Mutations in a helical minibinder against a Nostocales low-complexity protein

The starting design is an 85-residue minibinder that lays its first and third helices across the loops of its target, a low-complexity protein from Nostocales. All structures and outcomes here are computed, and none has been tested experimentally.

Starting design: SKPREGETRVELLERRAKANTKRRAKRFYKKLKRLIKKVKPTEAEKEKLRALMKEFEDLAADDDSGDKDMMNVLKAIVRIFEKNA

Target: MEVNELLRRYQEGERDFKGVILIGCYLTEINLSGANLQRASLSEVDLSRANLVGTDLTEASLIRAKLTGANLTGANLSGANLFEAKLTGATLDGAELKMADLIDADFTAASLQGANLYGAYMMGTLLQGVIMPDGTIHC

Structure prediction before any mutation:
Amino acid sequence: MEVNELLRRYQEGERDFKGVILIGCYLTEINLSGANLQRASLSEVDLSRANLVGTDLTEASLIRAKLTGANLTGANLSGANLFEAKLTGATLDGAELKMADLIDADFTAASLQGANLYGAYMMGTLLQGVIMPDGTIHC
Amino acid sequence: SKPREGETRVELLERRAKANTKRRAKRFYKKLKRLIKKVKPTEAEKEKLRALMKEFEDLAADDDSGDKDMMNVLKAIVRIFEKNA
């Protein structure tokens, strides 16, 4: 799907984008809050500073995506693949990350306050300065 | 990789992203092999690891293999050593 078409449909009130293919797209600062992006192909996408509040990203591919400074408050990332994704400074407060692949992902200075990390794969995940689910700061 | 005859821009980007993911998965796998040597797995863990490592290496040598399959094998290896959070 082309980025301009995505934006037009969202502005017209559409929220169902299940399985959308946006690989490598430049989506910085986009507002996709509340969108259904289940199983979307978002590998290598630039979503830096995007508004993804309450977005359904269940089982989406975000391999090597840039989510620097993105707002993922209340997003559902259950089963999502975030292998080598950059989430530096992102807000994931209250996000669902159950069984997510976070291998080698960069969460430096992100917030995970209230997030659910049950069963997530976290080998190599960078957690320096992260606000953890219990509100403590990871060194 | 260069565009193929008849390939759409979306198909090209998908193929490049898959190739890149496979390359990165292979890099992480090399790190994982070094970790396995350091942690001295149990005999039961060694048997499971041998099978999974062979599966990964077969997928890595196959140019037509999917990046999803390679990532799934990596996660299975990681789960052997990683505690649930």

Below, target residues are always labelled as such, and all others belong to the binder. On helix 1, Asn20 hydrogen-bonds to target Glu44, while Arg24 and Lys31 form salt bridges with target Glu84 and Asp104, respectively. Phe28, Leu32 and Leu35 gather around target Met123. On helix 3, Val78 joins that cluster, Lys75 and Arg79 lie against target Tyr121, and Glu82 hydrogen-bonds to the target's backbone.

1. Q: What does Glu82Gln, near the end of helix 3, do to the starting design?
A: It is predicted to impair binding. Glu82 rests against target Met122 and Met123 and hydrogen-bonds to the backbone of both. The neutral glutamine bonds to the backbone of target Ala120 and Met122 but gives up the packing, which may be the cost in this setting.

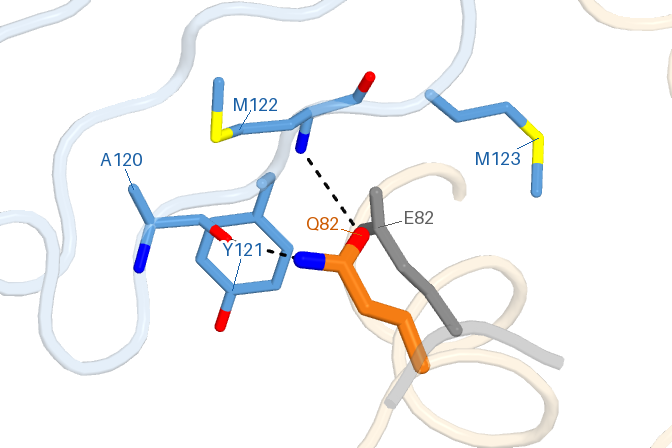
Glu82Gln beside target Ala120 to Met123, with the old side chain gray, the new one orange and target residues blue. Each close-up shows one of several predicted models, with close polar atoms joined by dashes; the discussion ignores those that don't recur across predictions.

2. Q: How do Arg24Met and Phe28Leu, both on helix 1, fare together?
A: Predicted binding is greatly impaired relative to the start, and the mutant cannot be placed reliably on the target. Methionine cannot reproduce the salt bridge from Arg24 to target Glu84, and leucine offers less surface than the ring that touches target Ile103, Asp104 and Met123. Either change could be responsible.

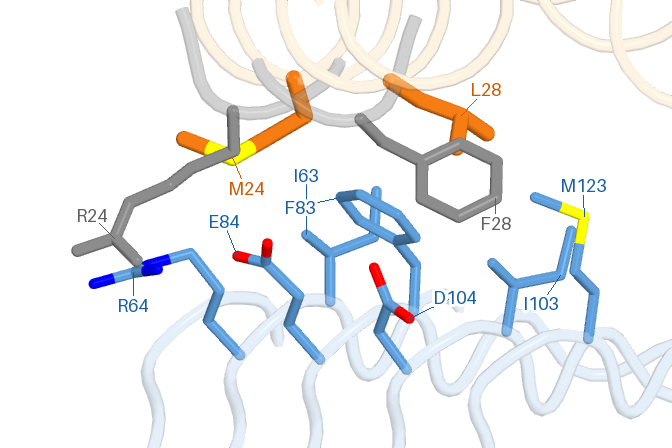
Arg24Met and Phe28Leu with target Arg64, Phe83, Glu84, Ile103, Asp104 and Met123.

3. Q: What happens with Lys75Gly on helix 3 and Ala85Gly at the chain's end?
A: The pair is predicted to impair binding severely, leaving no dependable bound structure. In the start, Lys75 lies along target Asp101 and Tyr121, whereas Ala85 only grazes target Tyr118. Glycine removes those side chains and tends to loosen a helix, so position 75 is the likelier cause, though neither mutation is tested alone.

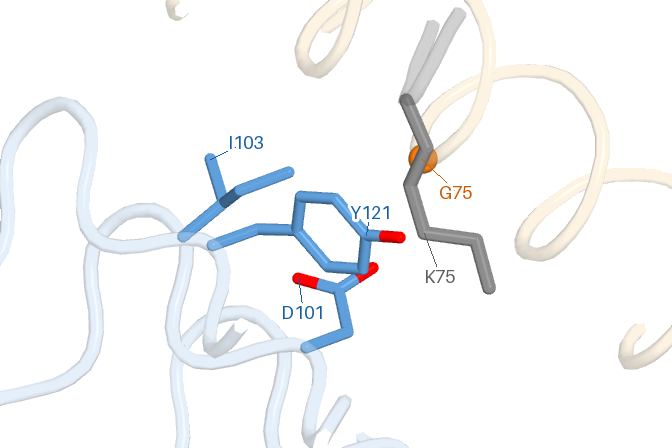
Lys75Gly with target Asp101, Ile103 and Tyr121.

4. Q: What is the effect of Asn20Arg on helix 1?
A: Predicted binding is essentially unchanged, so the start remains the best design so far. The hydrogen bond to target Glu44 becomes a salt bridge with added packing. However, the new positive charge also sits near target Arg64, and attraction and repulsion may roughly cancel.

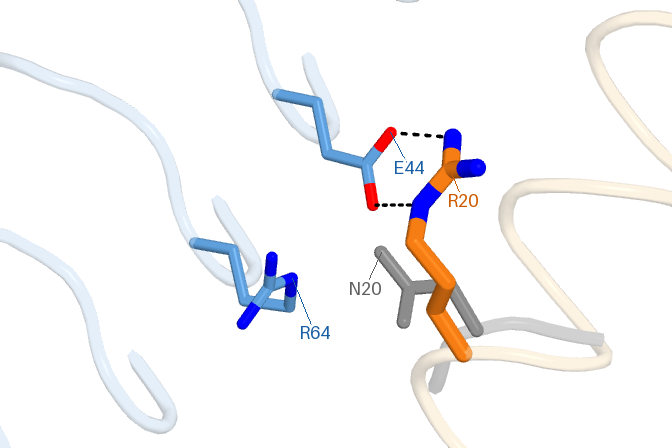
Asn20Arg with target Glu44 and Arg64.

5. Q: How does helix 3 respond to Glu82Asp?
A: This mutation is predicted to impair binding greatly, and the mutant's placement is uncertain. Aspartate keeps the charge of glutamate but is one carbon shorter. It plausibly cannot reach the backbone of target Met122 and Met123 as Glu82 does.

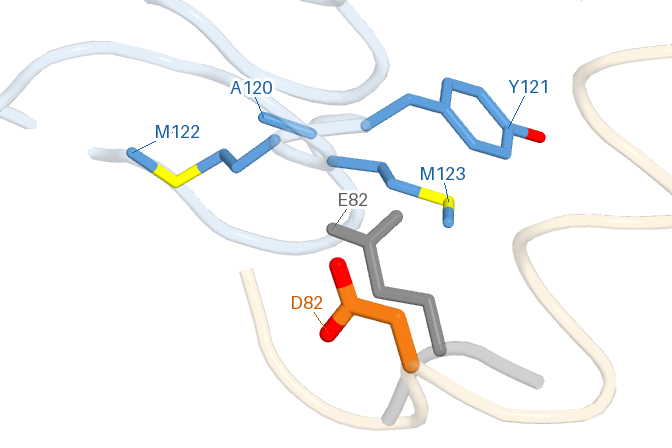
Glu82Asp with target Ala120, Tyr121, Met122 and Met123.

6. Q: What comes of pairing Asn20Glu on helix 1 with Arg79Asn on helix 3?
A: A large impairment of binding is predicted, with no trustworthy pose. Arg79 hydrogen-bonds to the backbone of target Gly119 and to target Tyr121, against which it also lies. Asparagine is probably too short to do the same, while Glu20 would face the like charge of target Glu44. The two effects cannot be separated here.

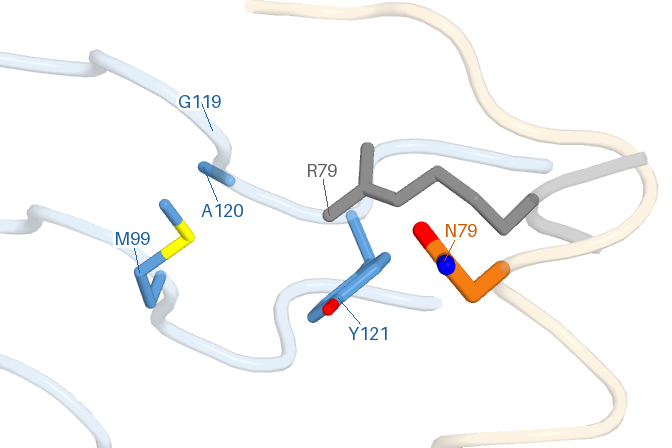
Arg79Asn with target Met99, Gly119, Ala120 and Tyr121.

7. Q: What does Phe81Trp do on helix 3?
A: It is predicted to improve binding, and this mutant becomes the best design so far. Phe81 hardly reaches target Met123, but the larger tryptophan ring settles against it. Covering more of this nonpolar side chain seems to outweigh losses next door, where Glu82 stops packing against target Met122 and loses its hydrogen bond to the backbone of target Met123.

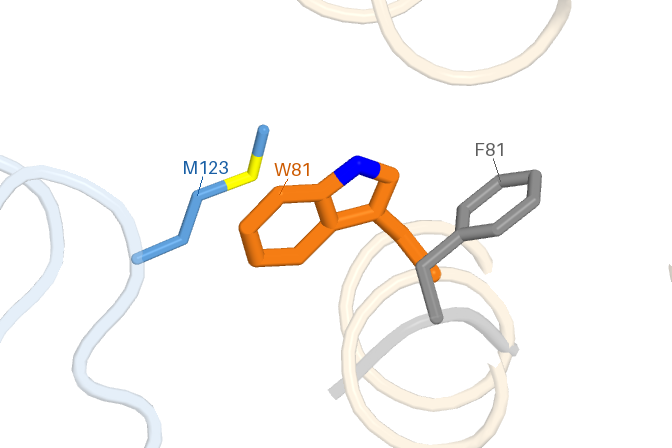
Phe81Trp with target Met123.

8. Q: With Trp81 carried forward, how do Val10Leu and Phe28Gln on helix 1 fare?
A: They are predicted to impair binding sharply, and no reliable complex emerges. Val10 only brushes target Ile21, while Phe28 contacts target Phe83, Ile103, Asp104 and Met123. Glutamine may give up the ring's packing without supplying a useful bond in return, but a cost from Leu10 cannot be excluded.

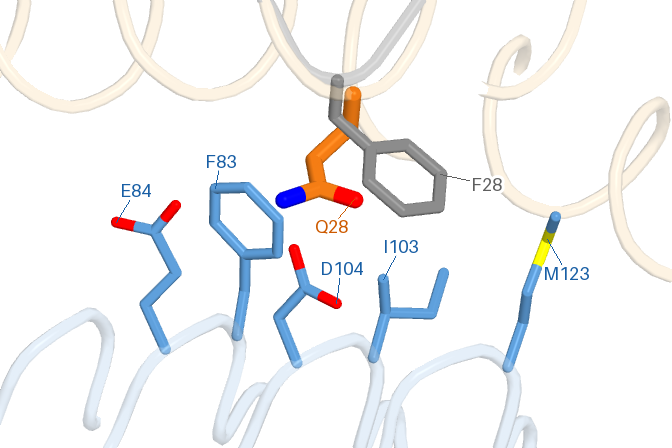
Phe28Gln, laid onto the earlier design's pose, with target Phe83, Glu84, Ile103, Asp104 and Met123.

9. Q: What follows from Arg24Ser on helix 1?
A: Predicted binding is greatly impaired. Arg24 lies against target Arg64, Phe83 and Glu84, forming a salt bridge with the last. Serine still touches target Phe83 and hydrogen-bonds to the other two, and Arg27 takes over the salt bridge. In this design, those replacements apparently do not make up for the long side chain's packing.

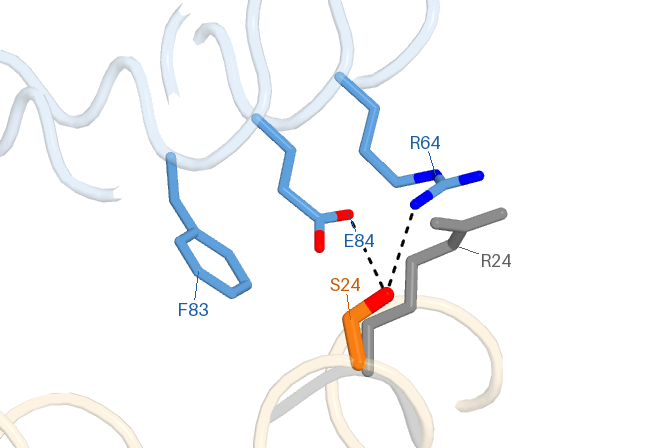
Arg24Ser with target Arg64, Phe83 and Glu84.

10. Q: What about Leu13Val, earlier on helix 1?
A: The mutation is predicted to impair binding heavily. Leu13 scarcely meets target Ile23, and valine makes fuller contact with it, so the contacts do not explain the result. One possibility is that valine, which branches close to the backbone, suits the helix less well.

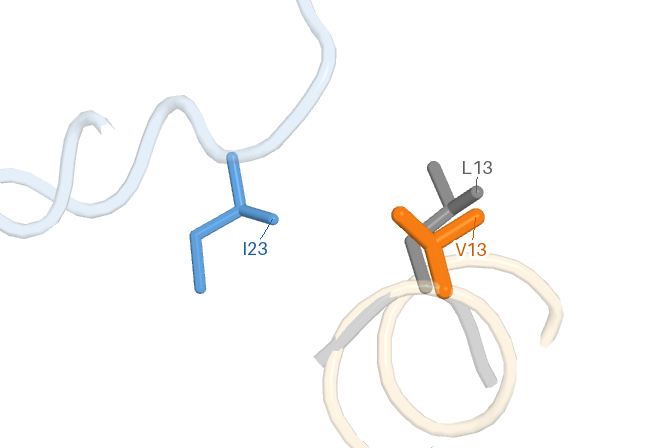
Leu13Val with target Ile23.

11. Q: What does Glu82Gln do with Trp81 as its neighbour?
A: Here it is predicted to improve binding, and it joins Trp81 in the best design so far. Beside tryptophan, Glu82 has only its hydrogen bond to the backbone of target Met122. Glutamine keeps that bond, adds one to the backbone of target Ala120 and touches target Tyr121. Val78 also gains contact with target Tyr121, and Arg79 with target Gly119. The reversal from mutant 1 may arise because glutamate now has less to lose.

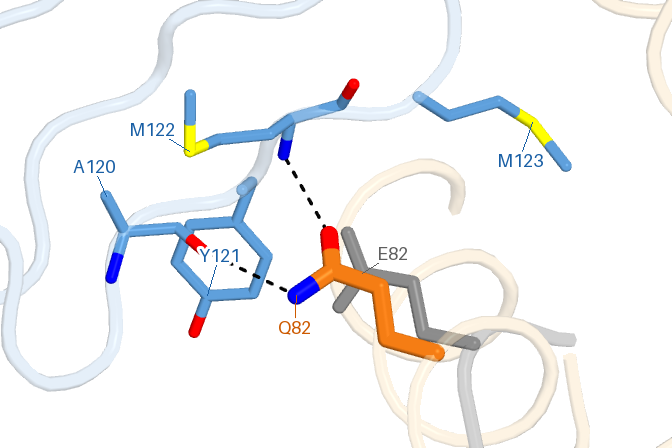
Glu82Gln with target Ala120, Tyr121, Met122 and Met123.

12. Q: How does Glu14Tyr on helix 1 turn out?
A: Binding is predicted to be strongly impaired. Like glutamate, tyrosine rests on target Ile21 and Ile23, and it adds a hydrogen bond to target Ser41. These contacts do not account for the decline, which shows that an extra bond is no guarantee of a better design.

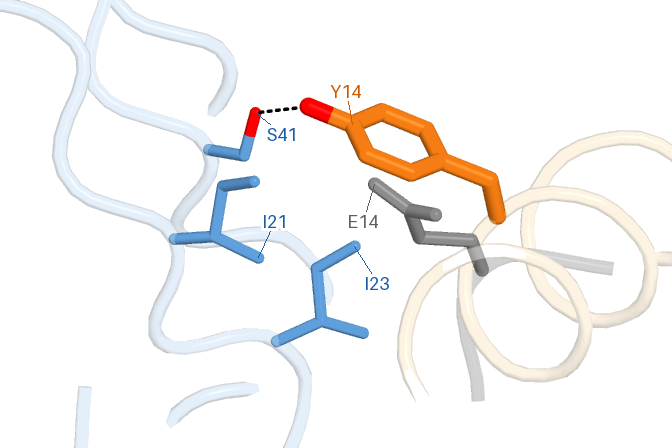
Glu14Tyr with target Ile21, Ile23 and Ser41.

13. Q: What is the joint effect of Ala17Asn and Leu35Tyr on helix 1?
A: They are predicted to impair binding. Ala17 lightly touches target Ile23, Ser43 and Glu44, whereas asparagine hydrogen-bonds to target Arg64. Tyr35 keeps the contact that leucine makes with target Met123. Both replacements are bulkier and more polar, but the contacts reveal no clear cause.

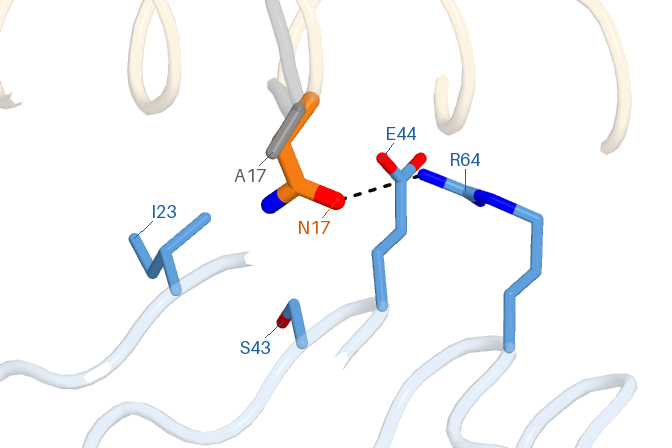
Ala17Asn with target Ile23, Ser43, Glu44 and Arg64.

14. Q: What happens when helix 1 takes both Asn20Arg and Phe28Ser?
A: Predicted binding improves, and both mutations are carried forward with Trp81 and Gln82. Arg20 replaces a hydrogen bond to target Glu44 with a salt bridge, again near target Arg64. Ser28 exchanges the ring's broad packing for a hydrogen bond to target Asp104. Elsewhere, Thr21, Lys31 and Leu74 gain contact with target Phe83, Met123 and Ile103, respectively, while Glu14 leaves target Ile21 and Arg24 stops packing against target Arg64. This suggests that the binder reseats itself a little. Asn20Arg alone is neutral in the start, but that is a different background, so the credit belongs to the pair.

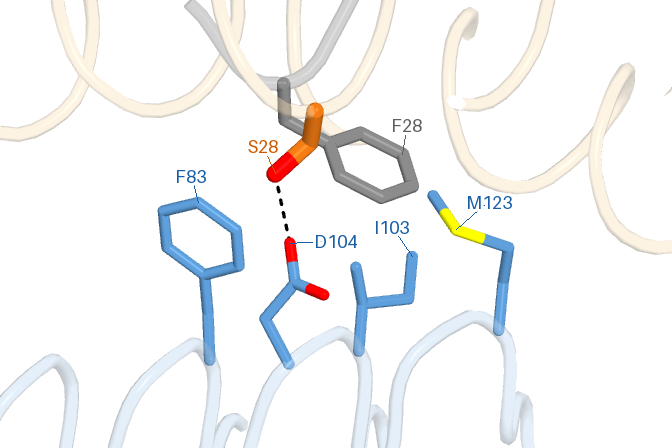
Phe28Ser with target Phe83, Ile103, Asp104 and Met123.

15. Q: How do Thr21Leu and Arg24Tyr, a turn apart on helix 1, affect the best design so far?
A: They are predicted to impair binding greatly. Thr21 touches target Ile63 and Phe83, and leucine keeps only the first. Tyr24 lies against target Ile63, Arg64 and Phe83 and hydrogen-bonds to that arginine, but the salt bridge to target Glu84 passes to Arg27, which comes near the like charge of target Arg64. Glu14 loses target Ile23 and Leu74 loses target Ile103, suggesting that the bulky pair shifts both helices.

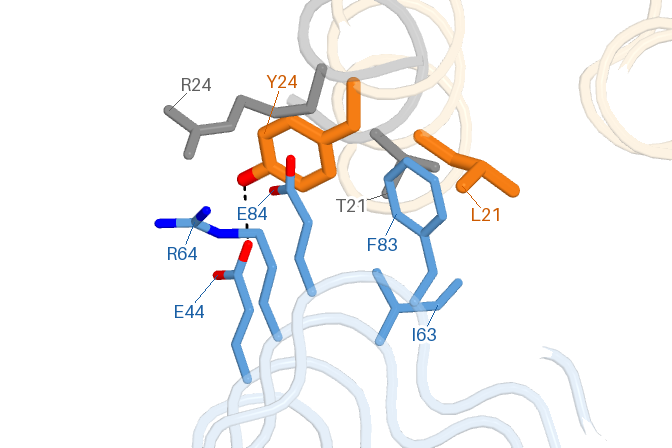
Thr21Leu and Arg24Tyr with target Glu44, Ile63, Arg64, Phe83 and Glu84.

16. Q: What do Arg24Pro and Ala25Arg do on helix 1?
A: The prediction is a severe impairment of binding. Ala25 only skims target Phe83, while Arg25 presses against it and forms a salt bridge with target Asp101. Pro24 retains contact with target Phe83 alone, leaving target Glu84 to Arg27. Further off, Arg20 loses its salt bridge to target Glu44 and Glu14 parts from target Ile23. Proline may distort the helix, although its effect is not isolated.

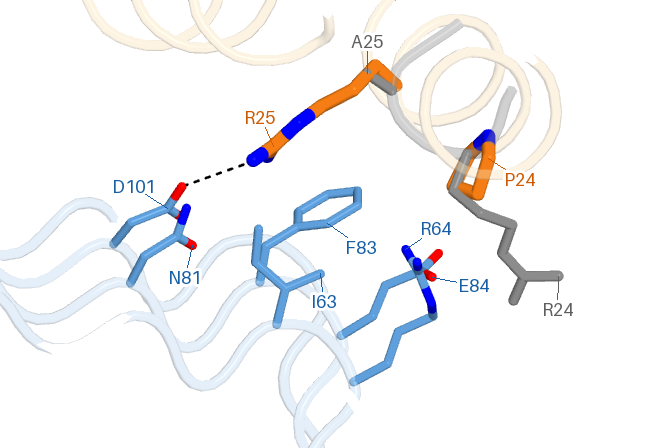
Arg24Pro and Ala25Arg with target Arg64, Phe83, Glu84 and Asp101.

17. Q: What does Arg24Ser do in a design carrying Arg20, Ser28, Trp81 and Gln82?
A: It leaves predicted binding about the same and is not kept. Serine holds the contact with target Phe83 and hydrogen-bonds to target Glu84, whose salt bridge moves to Arg27. Leu13 gains contact with target Ile23, while Thr21 loses target Ile63. Arg24 no longer packs against target Arg64 in this background, which may be why replacing it costs less than in mutant 9.

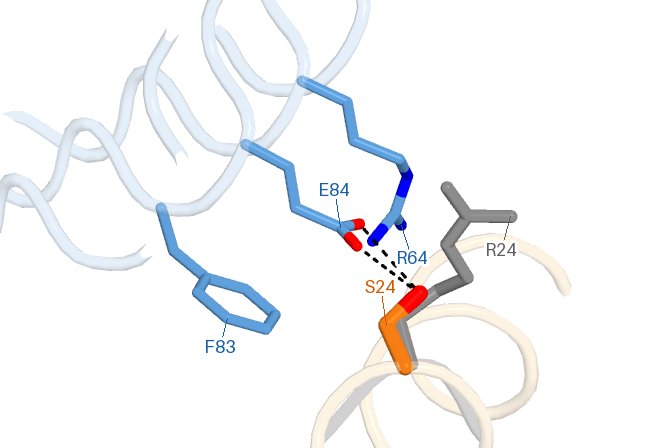
Arg24Ser with target Arg64, Phe83 and Glu84.

The best design overall is mutant 14, which carries Asn20Arg, Phe28Ser, Phe81Trp and Glu82Gln. It is predicted to bind far better than the start, and its interface is modelled with confidence.

Final design: SKPREGETRVELLERRAKARTKRRAKRSYKKLKRLIKKVKPTEAEKEKLRALMKEFEDLAADDDSGDKDMMNVLKAIVRIWQKNA

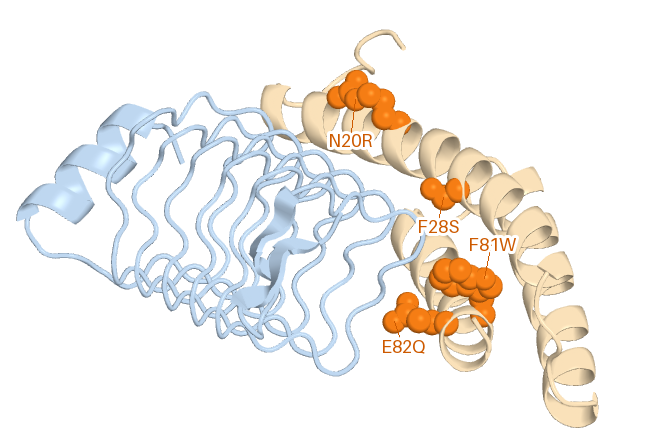
The whole final complex, with the target pale blue, the binder pale orange and the side chains that differ from the start as orange spheres.

Against this target, the predictions favor a nonpolar cradle for target Met123, built from Leu32, Leu35, Val78 and a large tryptophan at position 81. Beside that tryptophan, they favor glutamine at 82 to hydrogen-bond to the backbone of target Ala120 and Met122. The long side chains of Lys75 and Arg79 cover target Tyr121, while Met71 and Leu74 meet target Phe83 and Ile103, respectively.

Along helix 1, the favored face is largely polar: Arg20 pairs with target Glu44, Arg24 with target Glu84, and Lys31 and a small Ser28 with target Asp104. Thr21 fits against target Ile63 and Phe83. Arginine is the safer choice at 24, since serine matches it in only one of the two backgrounds tried.

The predictions argue against valine at 13, tyrosine at 14 and the short aspartate at 82. On the weaker evidence of paired mutations, they also discourage glycine at 75, asparagine at 79, leucine or glutamine at 28, and methionine, tyrosine or proline at 24. Because the same mutation at 24 or 82 fares differently in different designs, each side chain is best judged together with its neighbours.